Side-chain recognition between a minibinder and a phosphoglycerate mutase

The target was a phosphoglycerate mutase from Desulfovibrionaceae, possibly a single domain of the protein.

Target sequence: MRLTVHLLRHGQTEVQRPWRFLGQRDVPLTEKGLAQAAAWREPLTRVPFARVYCSDLLRCRQTAEAALDGRAVEVTYLPGLREIDLGAWDGLTADEVRERFPGEFDMRGADMATHRPEGGESFADLMERATAALSSILAELEARPGKERHALVICHAGVIRTLLCHALGMPVDNLFRLDLGYCRRCVLQWRGDGPHLLAFNQDAAAALCAAADELD

The starting design was a minibinder of 66 residues: SLLDELYDALLAFLVPTSFSAAEIYERIYAVLKEYGYSWRQTIVADLADSLVDEVEDERAERRRRR

Modelled complex:
């Protein structure tokens, strides 16, 4: 039995000046972000997705709409796939965090696995929530009749990074060692011996070049 | 703000180089670290991802003008 999950990070979002933390604030894609997502239309038609799952945040919904335009495909929206909840830090600049929460900016940088912004999540909390969502997705794929066992999951950088850490036995403290650009795909496949990383940080052009190999 | 100024300075510096994406990330994080911004912060990672995108776009735009 082979279960294959395609993890797609949303497209580029608007840069707010001055630079601010972005957690679950509901910012939209830029025009470039929409174009990045639209570039996935053709590569995604080459994969027989049984199910599509998506974070319910706007930037992921817009990515799904652009990437799946014109397809009769049901998208399941899961709050469990939302980006890290940054609590009281969400929308603040680095200077505002340092002023309001003395010492915490550096503390989180040194121990992001367990540190929680006030009212928010650590990356370990995110990994737990994200793996629970992924487990339910895998269970739904496994329960389907027939041979088609691919899911598309449209979500966020933190979600994908923590899922990769969990799948590969990598300490979550190392999550930012995983380069992952806007609208890039990672592919995990579950076999009898557990998950395998088949593709990492892949753009739409690379996906087209690799399509025949991935569908065998 | 300092992050805004660093973003603009890094963009101007990186566009004319031939650095790979990995070398661009390395340079961004090294500079930001000197100003007290750890690569382990989401705001820093988001800034770096946006900057890499913009460097690639500006390089592509310059190639089209030639």
């Amino acid at each position: 039995m082979r279960l294959t999950v395609h993890l797609l990070r949303h497209g580029q979002t608007e840069v707010q000046r001055p630079w601010r933390f972005l957690g679950q604030r509901d910012v939209p894609l830029t025009e470039k972000g929409l174009a990045q997502a639209a570039a996935w239309r053709e590569p995604l038609t080459r994969v027989p997705f049984a199910r599509v799952y998506c974070s319910d945040l706007l930037r992921c919904r817009q990515t799904a709409e652009a990437a799946l335009d014109g397809r009769a495909v049901e998208v399941t929206y899961l709050p469990g796939l939302r980006e890290i909840d940054l609590g009281a830090w969400d929308g603040l600049t680095a200077d505002e965090v340092r002023e309001r929460f003395p010492g915490e900016f550096d503390m989180r940088g040194a121990d992001m696995a367990t540190h929680r912004p006030e009212g928010g999540e650590s990356f370990a909390d995110l990994m737990e929530r994200a793996t629970a969502a992924l487990s339910s997705i895998l269970a739904e794929l496994e329960a389907r009749p027939g041979k088609e066992r691919h899911a598309l999951v449209i979500c966020h950088a933190g979600v994908i990074r923590t899922l990769l850490c969990h799948a590969l036995g990598m300490p979550v403290d190392n999550l930012f060692r995983l380069d992952l650009g806007y609208c890039r795909r990672c592919v995990l496949q579950w076999r009898g011996d557990g998950p395998h990383l088949l593709a990492f940080n892949q753009d739409a052009a690379a996906a087209l070049c690799a399509a025949a190999d991935e569908l065998d | 703000s300092l992050l805004d100024e660093l973003y603009d300075a890094l963009l101007a510096f990186l566009v004319p180089t031939s650095f790979s994406a990995a070398e661009i990330y390395e340079r961004i994080y090294a500079v930001l670290k000197e100003y007290g911004y750890s690569w382990r912060q989401t705001i820093v990672a988001d800034l770096a991802d946006s900057l890499v995108d913009e460097v690639e776009d500006e390089r592509a735009e310059r190639r089209r003008r030639r």

The site on the target combined aromatic side chains (W19, F21, F105 and F176) with many basic ones, including R9, R17, K32, R108 and R161. The binder met it mainly with its first and third helices and the loop leading into the third. All structures and effects on binding described here were computed predictions, and none was measured. Each variant was built on and compared with the template, the best design up to that point.

1. The mutation I43L was predicted to boost binding and was carried forward. In the binder's third helix, isoleucine had rested against target W19, R20 and F21. Leucine kept these partners and also reached A94, perhaps because branching farther from the backbone suited the hydrophobic surface. The binder's loop contacts shifted too, with its R40 gaining a hydrogen bond to the backbone of target F176.

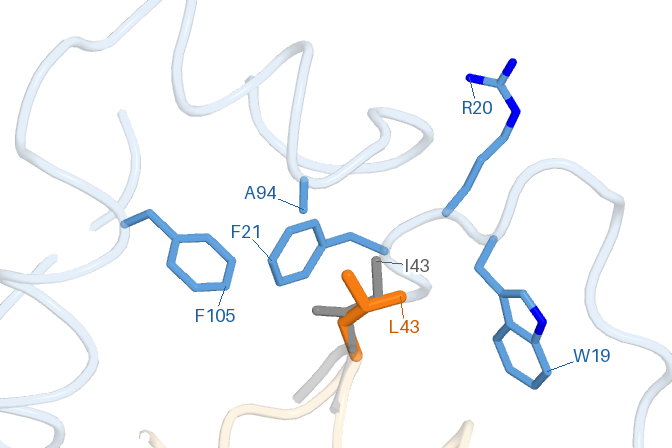
I43L, with the old side chain in gray, the new one in orange, and target W19, R20, F21, A94 and F105 in blue. Here and below, any dashes link polar atoms that lie close in one sampled model; the text follows the consensus of the predictions, so the two can differ.

2. Q41H scored above the template and replaced it. The loop glutamine had touched target F105, G109 and M112 and hydrogen-bonded to the F105 backbone. Histidine preserved that bond while lying against F21, W89, F105, R108 and M112. Its ring probably suited these aromatic neighbors while still supplying a polar group.

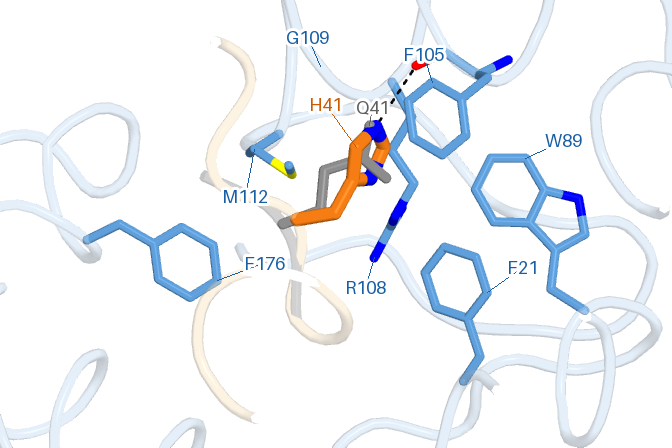
Q41H among target F21, W89, F105, R108 and M112.

3. L47F left computed binding about the same and was not adopted. Both side chains leaned on target W19 from the third helix, and the larger ring found no additional partner.

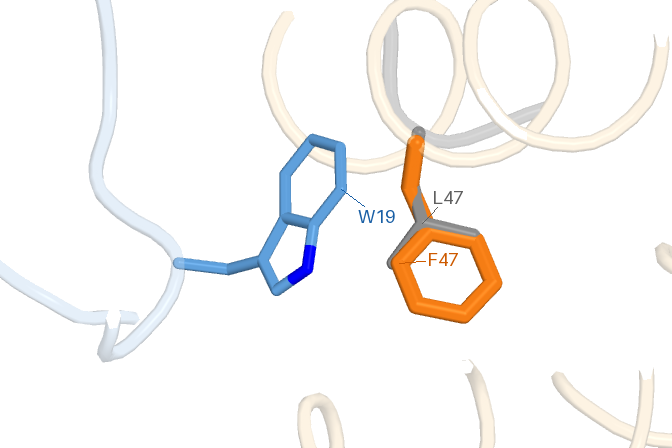
L47F beside target W19.

4. R40Y was predicted to destabilize the complex greatly. Tyrosine in this loop position added contacts with target W19 and F21 but gave up arginine's hydrogen bond to the F176 backbone. Binder W39 also lost its hold on target D106 and A110. The extra aromatic packing apparently did not repay these losses.

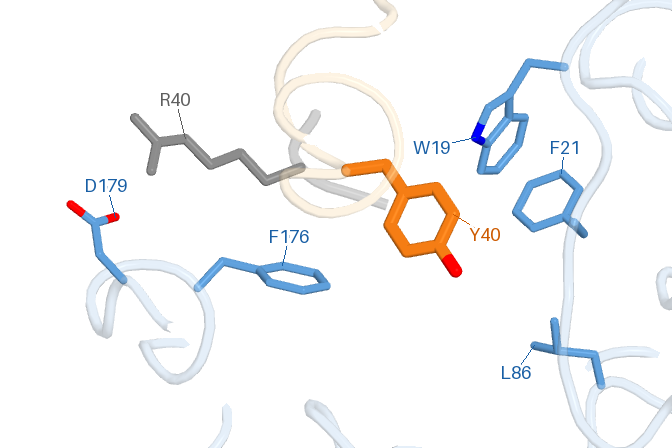
R40Y with target W19, F21 and F176.

5. With L3V, computed binding went down sharply. Leucine in the first helix had only grazed target W19 and A94, whereas valine settled against W19. Binder W39 again parted from target D106 and A110. The local contacts did not explain the drop, although valine's low helix propensity may have contributed.

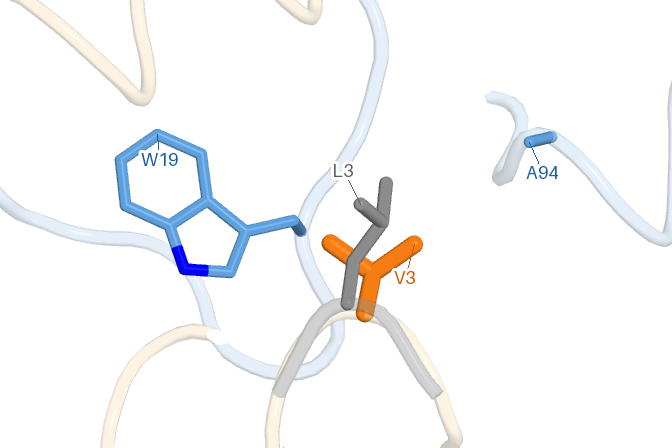
L3V near target W19 and A94.

6. S50D scored far below the template. Like serine, aspartate in this third-helix position touched target W19 and hydrogen-bonded to Y182, and it additionally reached V15. A likely cost was shielding a carboxylate from water without giving it a positive partner.

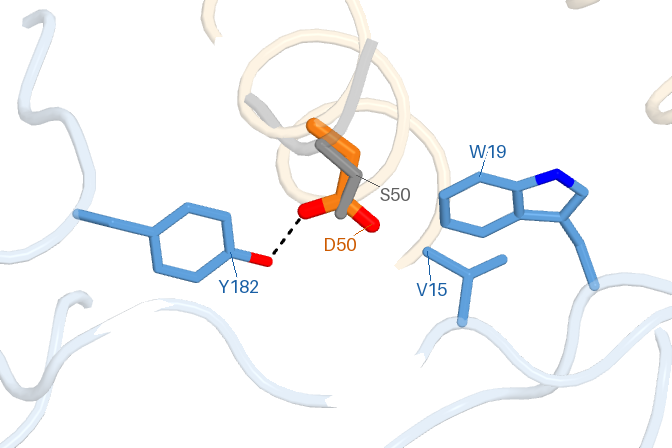
S50D with target V15, W19 and Y182.

7. W39Y/H41Q/L43I scored about level with the template, which was retained. Tyrosine kept the loop's contacts with target G109 and A110 but lost those with D106. The other two mutations restored the starting residues, with glutamine losing target F21, W89, R108 and M112, and isoleucine losing A94. Tyrosine, or a regained salt bridge between binder D4 and target R17, may have offset these reversals, but the effects could not be separated.

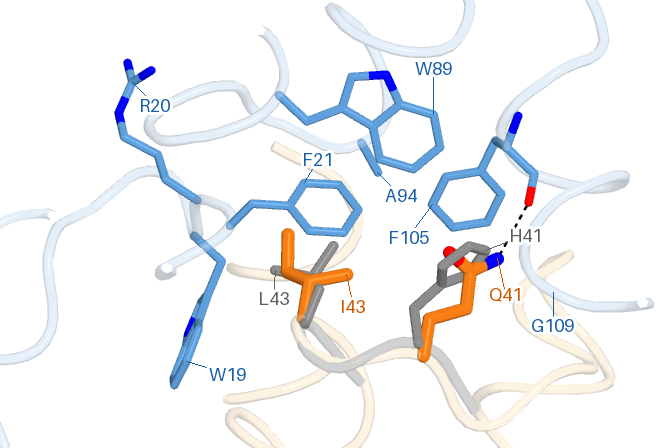
H41Q/L43I with target W19, R20, F21, W89, A94 and F105.

8. L43F was expected to hurt binding severely. Phenylalanine held on to target F21 and A94 and reached F105, but left W19 and R20, which both leucine and isoleucine had engaged. The ring was probably too bulky or rigid to sit where the aliphatic side chains had.

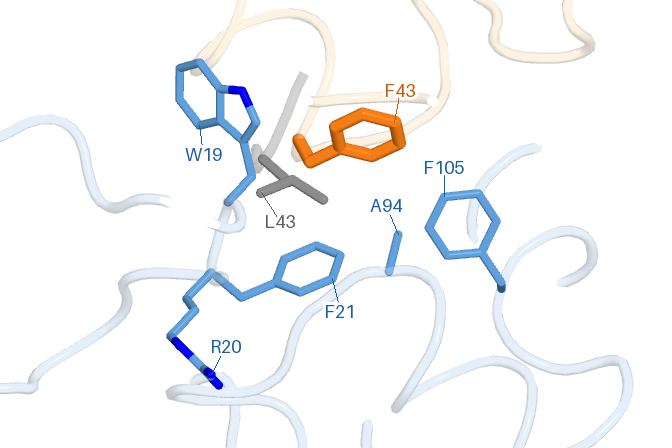
L43F among target W19, R20, F21, A94 and F105.

9. H41F was predicted to diminish binding. Phenylalanine retained much of histidine's packing but lost target W89 and the hydrogen bond to the F105 backbone. This suggested that a ring alone was insufficient at this loop position.

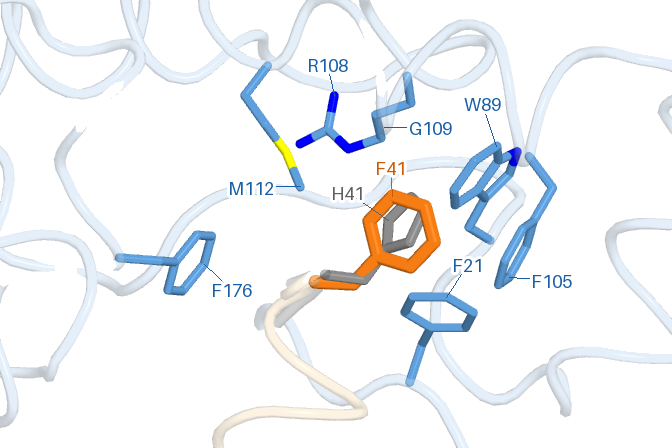
H41F with target F21, W89, F105, R108 and M112.

10. W39Q made little difference to computed binding and was set aside. The loop tryptophan had hydrogen-bonded to target D106 and lain against D106, G109 and A110. Glutamine bonded to the D106 backbone and touched G109, so the large ring appeared dispensable.

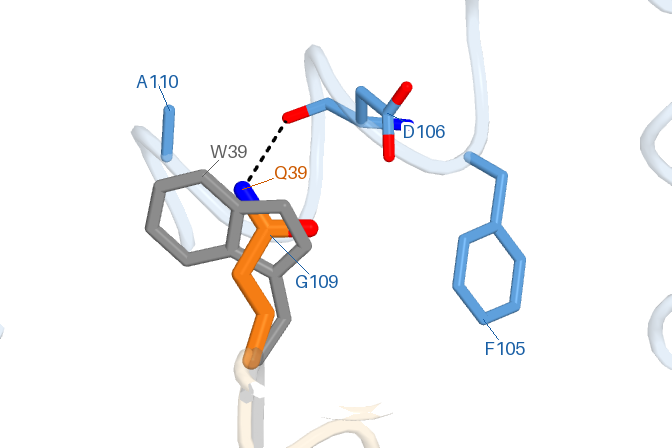
W39Q near target D106, G109 and A110.

11. Computed binding went down with H41L. Leucine touched target F105, R108 and G109 but lost F21, W89 and M112, and its side chain could not hydrogen-bond to the F105 backbone. Both reduced packing and lost polarity may have mattered.

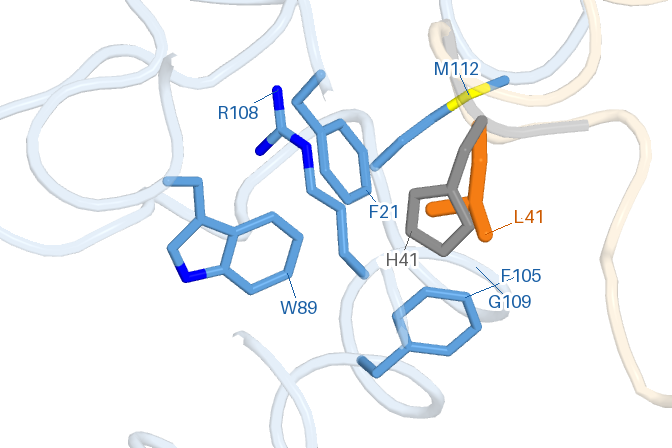
H41L amid target F21, W89, F105, R108, G109 and M112.

12. H41W scored below the template. Despite its size, tryptophan contacted only target F105 and R108 and did not reproduce histidine's backbone hydrogen bond. Binder Y37 also came away from target F105, suggesting that the loop accommodated the indole poorly.

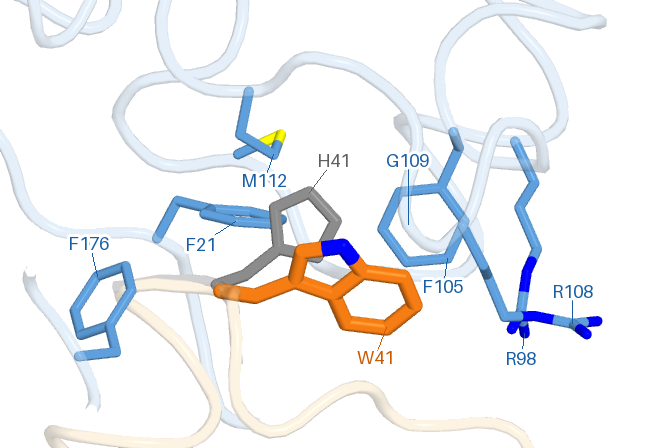
H41W with target F21, F105, R108 and M112.

13. E5R/Y25R/T42D was predicted to stabilize the complex and became the template. In the third helix, threonine had only brushed the target, whereas aspartate formed a salt bridge with target R108 and lay against M112, F123 and F176. In the second helix, arginine replaced a marginal contact with target G181 by a salt bridge to D179, although it approached the like-charged R161. Binder position 5, in the first helix, had no lasting contact before or after. The new charge pairs offered a plausible explanation, but none of these mutations was tested alone.

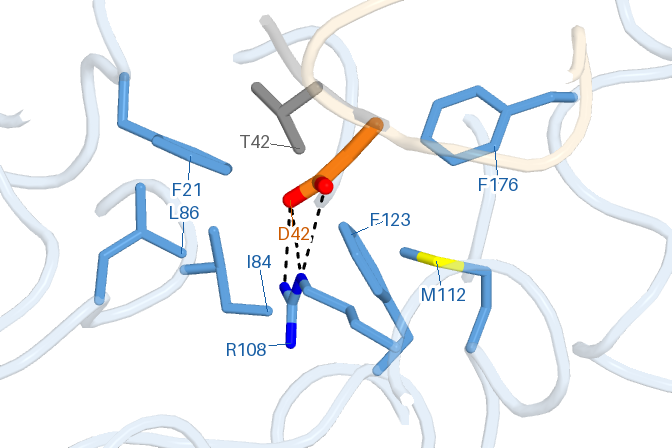
T42D with target R108, M112, F123 and F176.

14. Y37D/R40V/D49W scored far below the template. In the binder's loop, Y37 had hydrogen-bonded to target R98, and its neighbor R40 to the backbone of target D173. Binder D49, in the third helix, had formed salt bridges with target R9 and R161. The variant could not be placed reliably on the target, so its contacts were unknown. Removing these polar links together may have caused the decline, but no single mutation could be blamed.

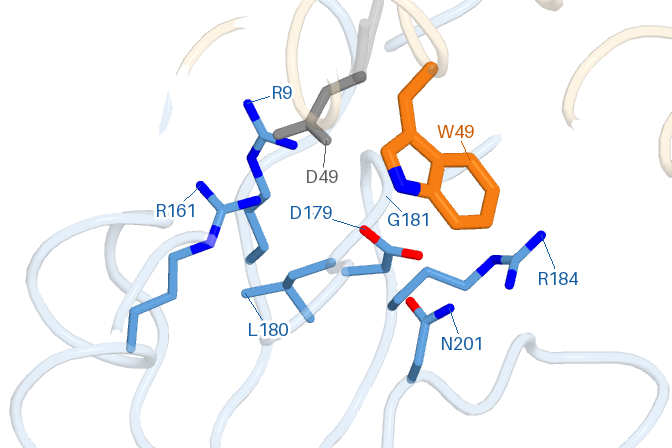
D49W with target R9, R161, D179 and R184.

15. S38Q was predicted to diminish binding greatly. Neither side chain at this loop position touched the target consistently, so direct contacts gave no explanation. An altered loop shape was possible, since binder W39 left target F176 and R177, while binder R40 moved against target F21 and F105. Binder D4 also lost its salt bridge to target R17.

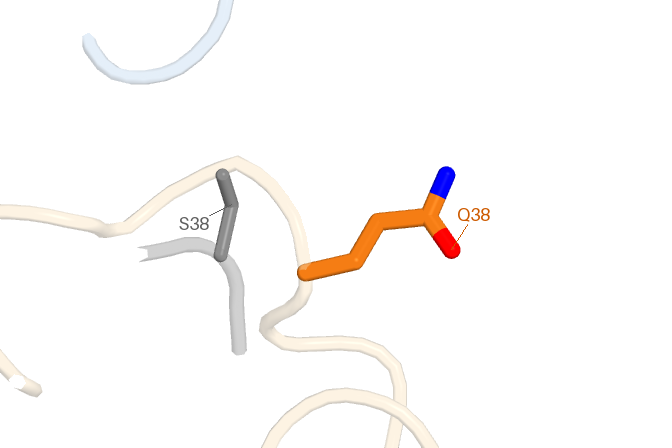
S38Q, with no target residue near enough to be drawn.

The best design overall was variant 13, which carried E5R/Y25R/Q41H/T42D/I43L. It scored far above the starting design, and its interface was predicted with confidence.

Final sequence: SLLDRLYDALLAFLVPTSFSAAEIRERIYAVLKEYGYSWRHDLVADLADSLVDEVEDERAERRRRR

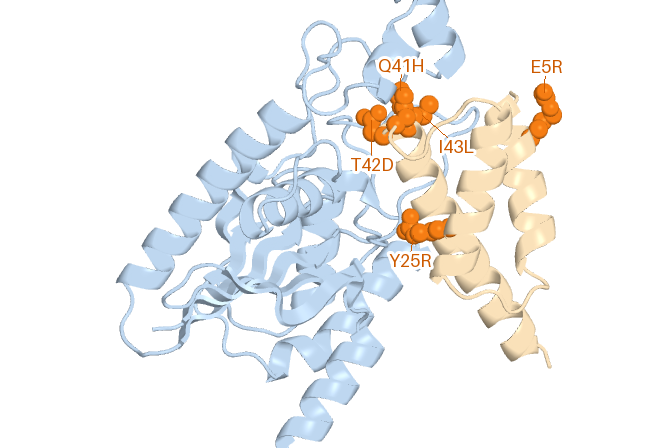
The final complex, with the target in pale blue, the binder in pale orange and the side chains changed from the start as orange spheres.

Taken together, the predictions favored moderately sized side chains against this target's aromatic surface. Leucine at binder position 43 spanned target W19, F21 and A94, while histidine at 41 combined ring packing with a hydrogen bond to the target's F105 backbone. Binder L3, L47 and S50 completed the packing around target W19. The favored design also met the basic site with acids, pairing binder D4 and D8 with target R17, binder D42 with target R108, and binder D49 with target R9 and R161. Binder R25 paired with target D179, although the worth of each individual bridge remained untested.

Binder position 39 tolerated glutamine, and position 47 phenylalanine. The predictions argued against phenylalanine at 43, hydrophobic replacements at 41, aspartate at 50, valine at 3, tyrosine at 40, and removing the polar links at 37, 40 and 49 together. They also favored keeping serine over glutamine at 38, even though it made no steady contact with the target.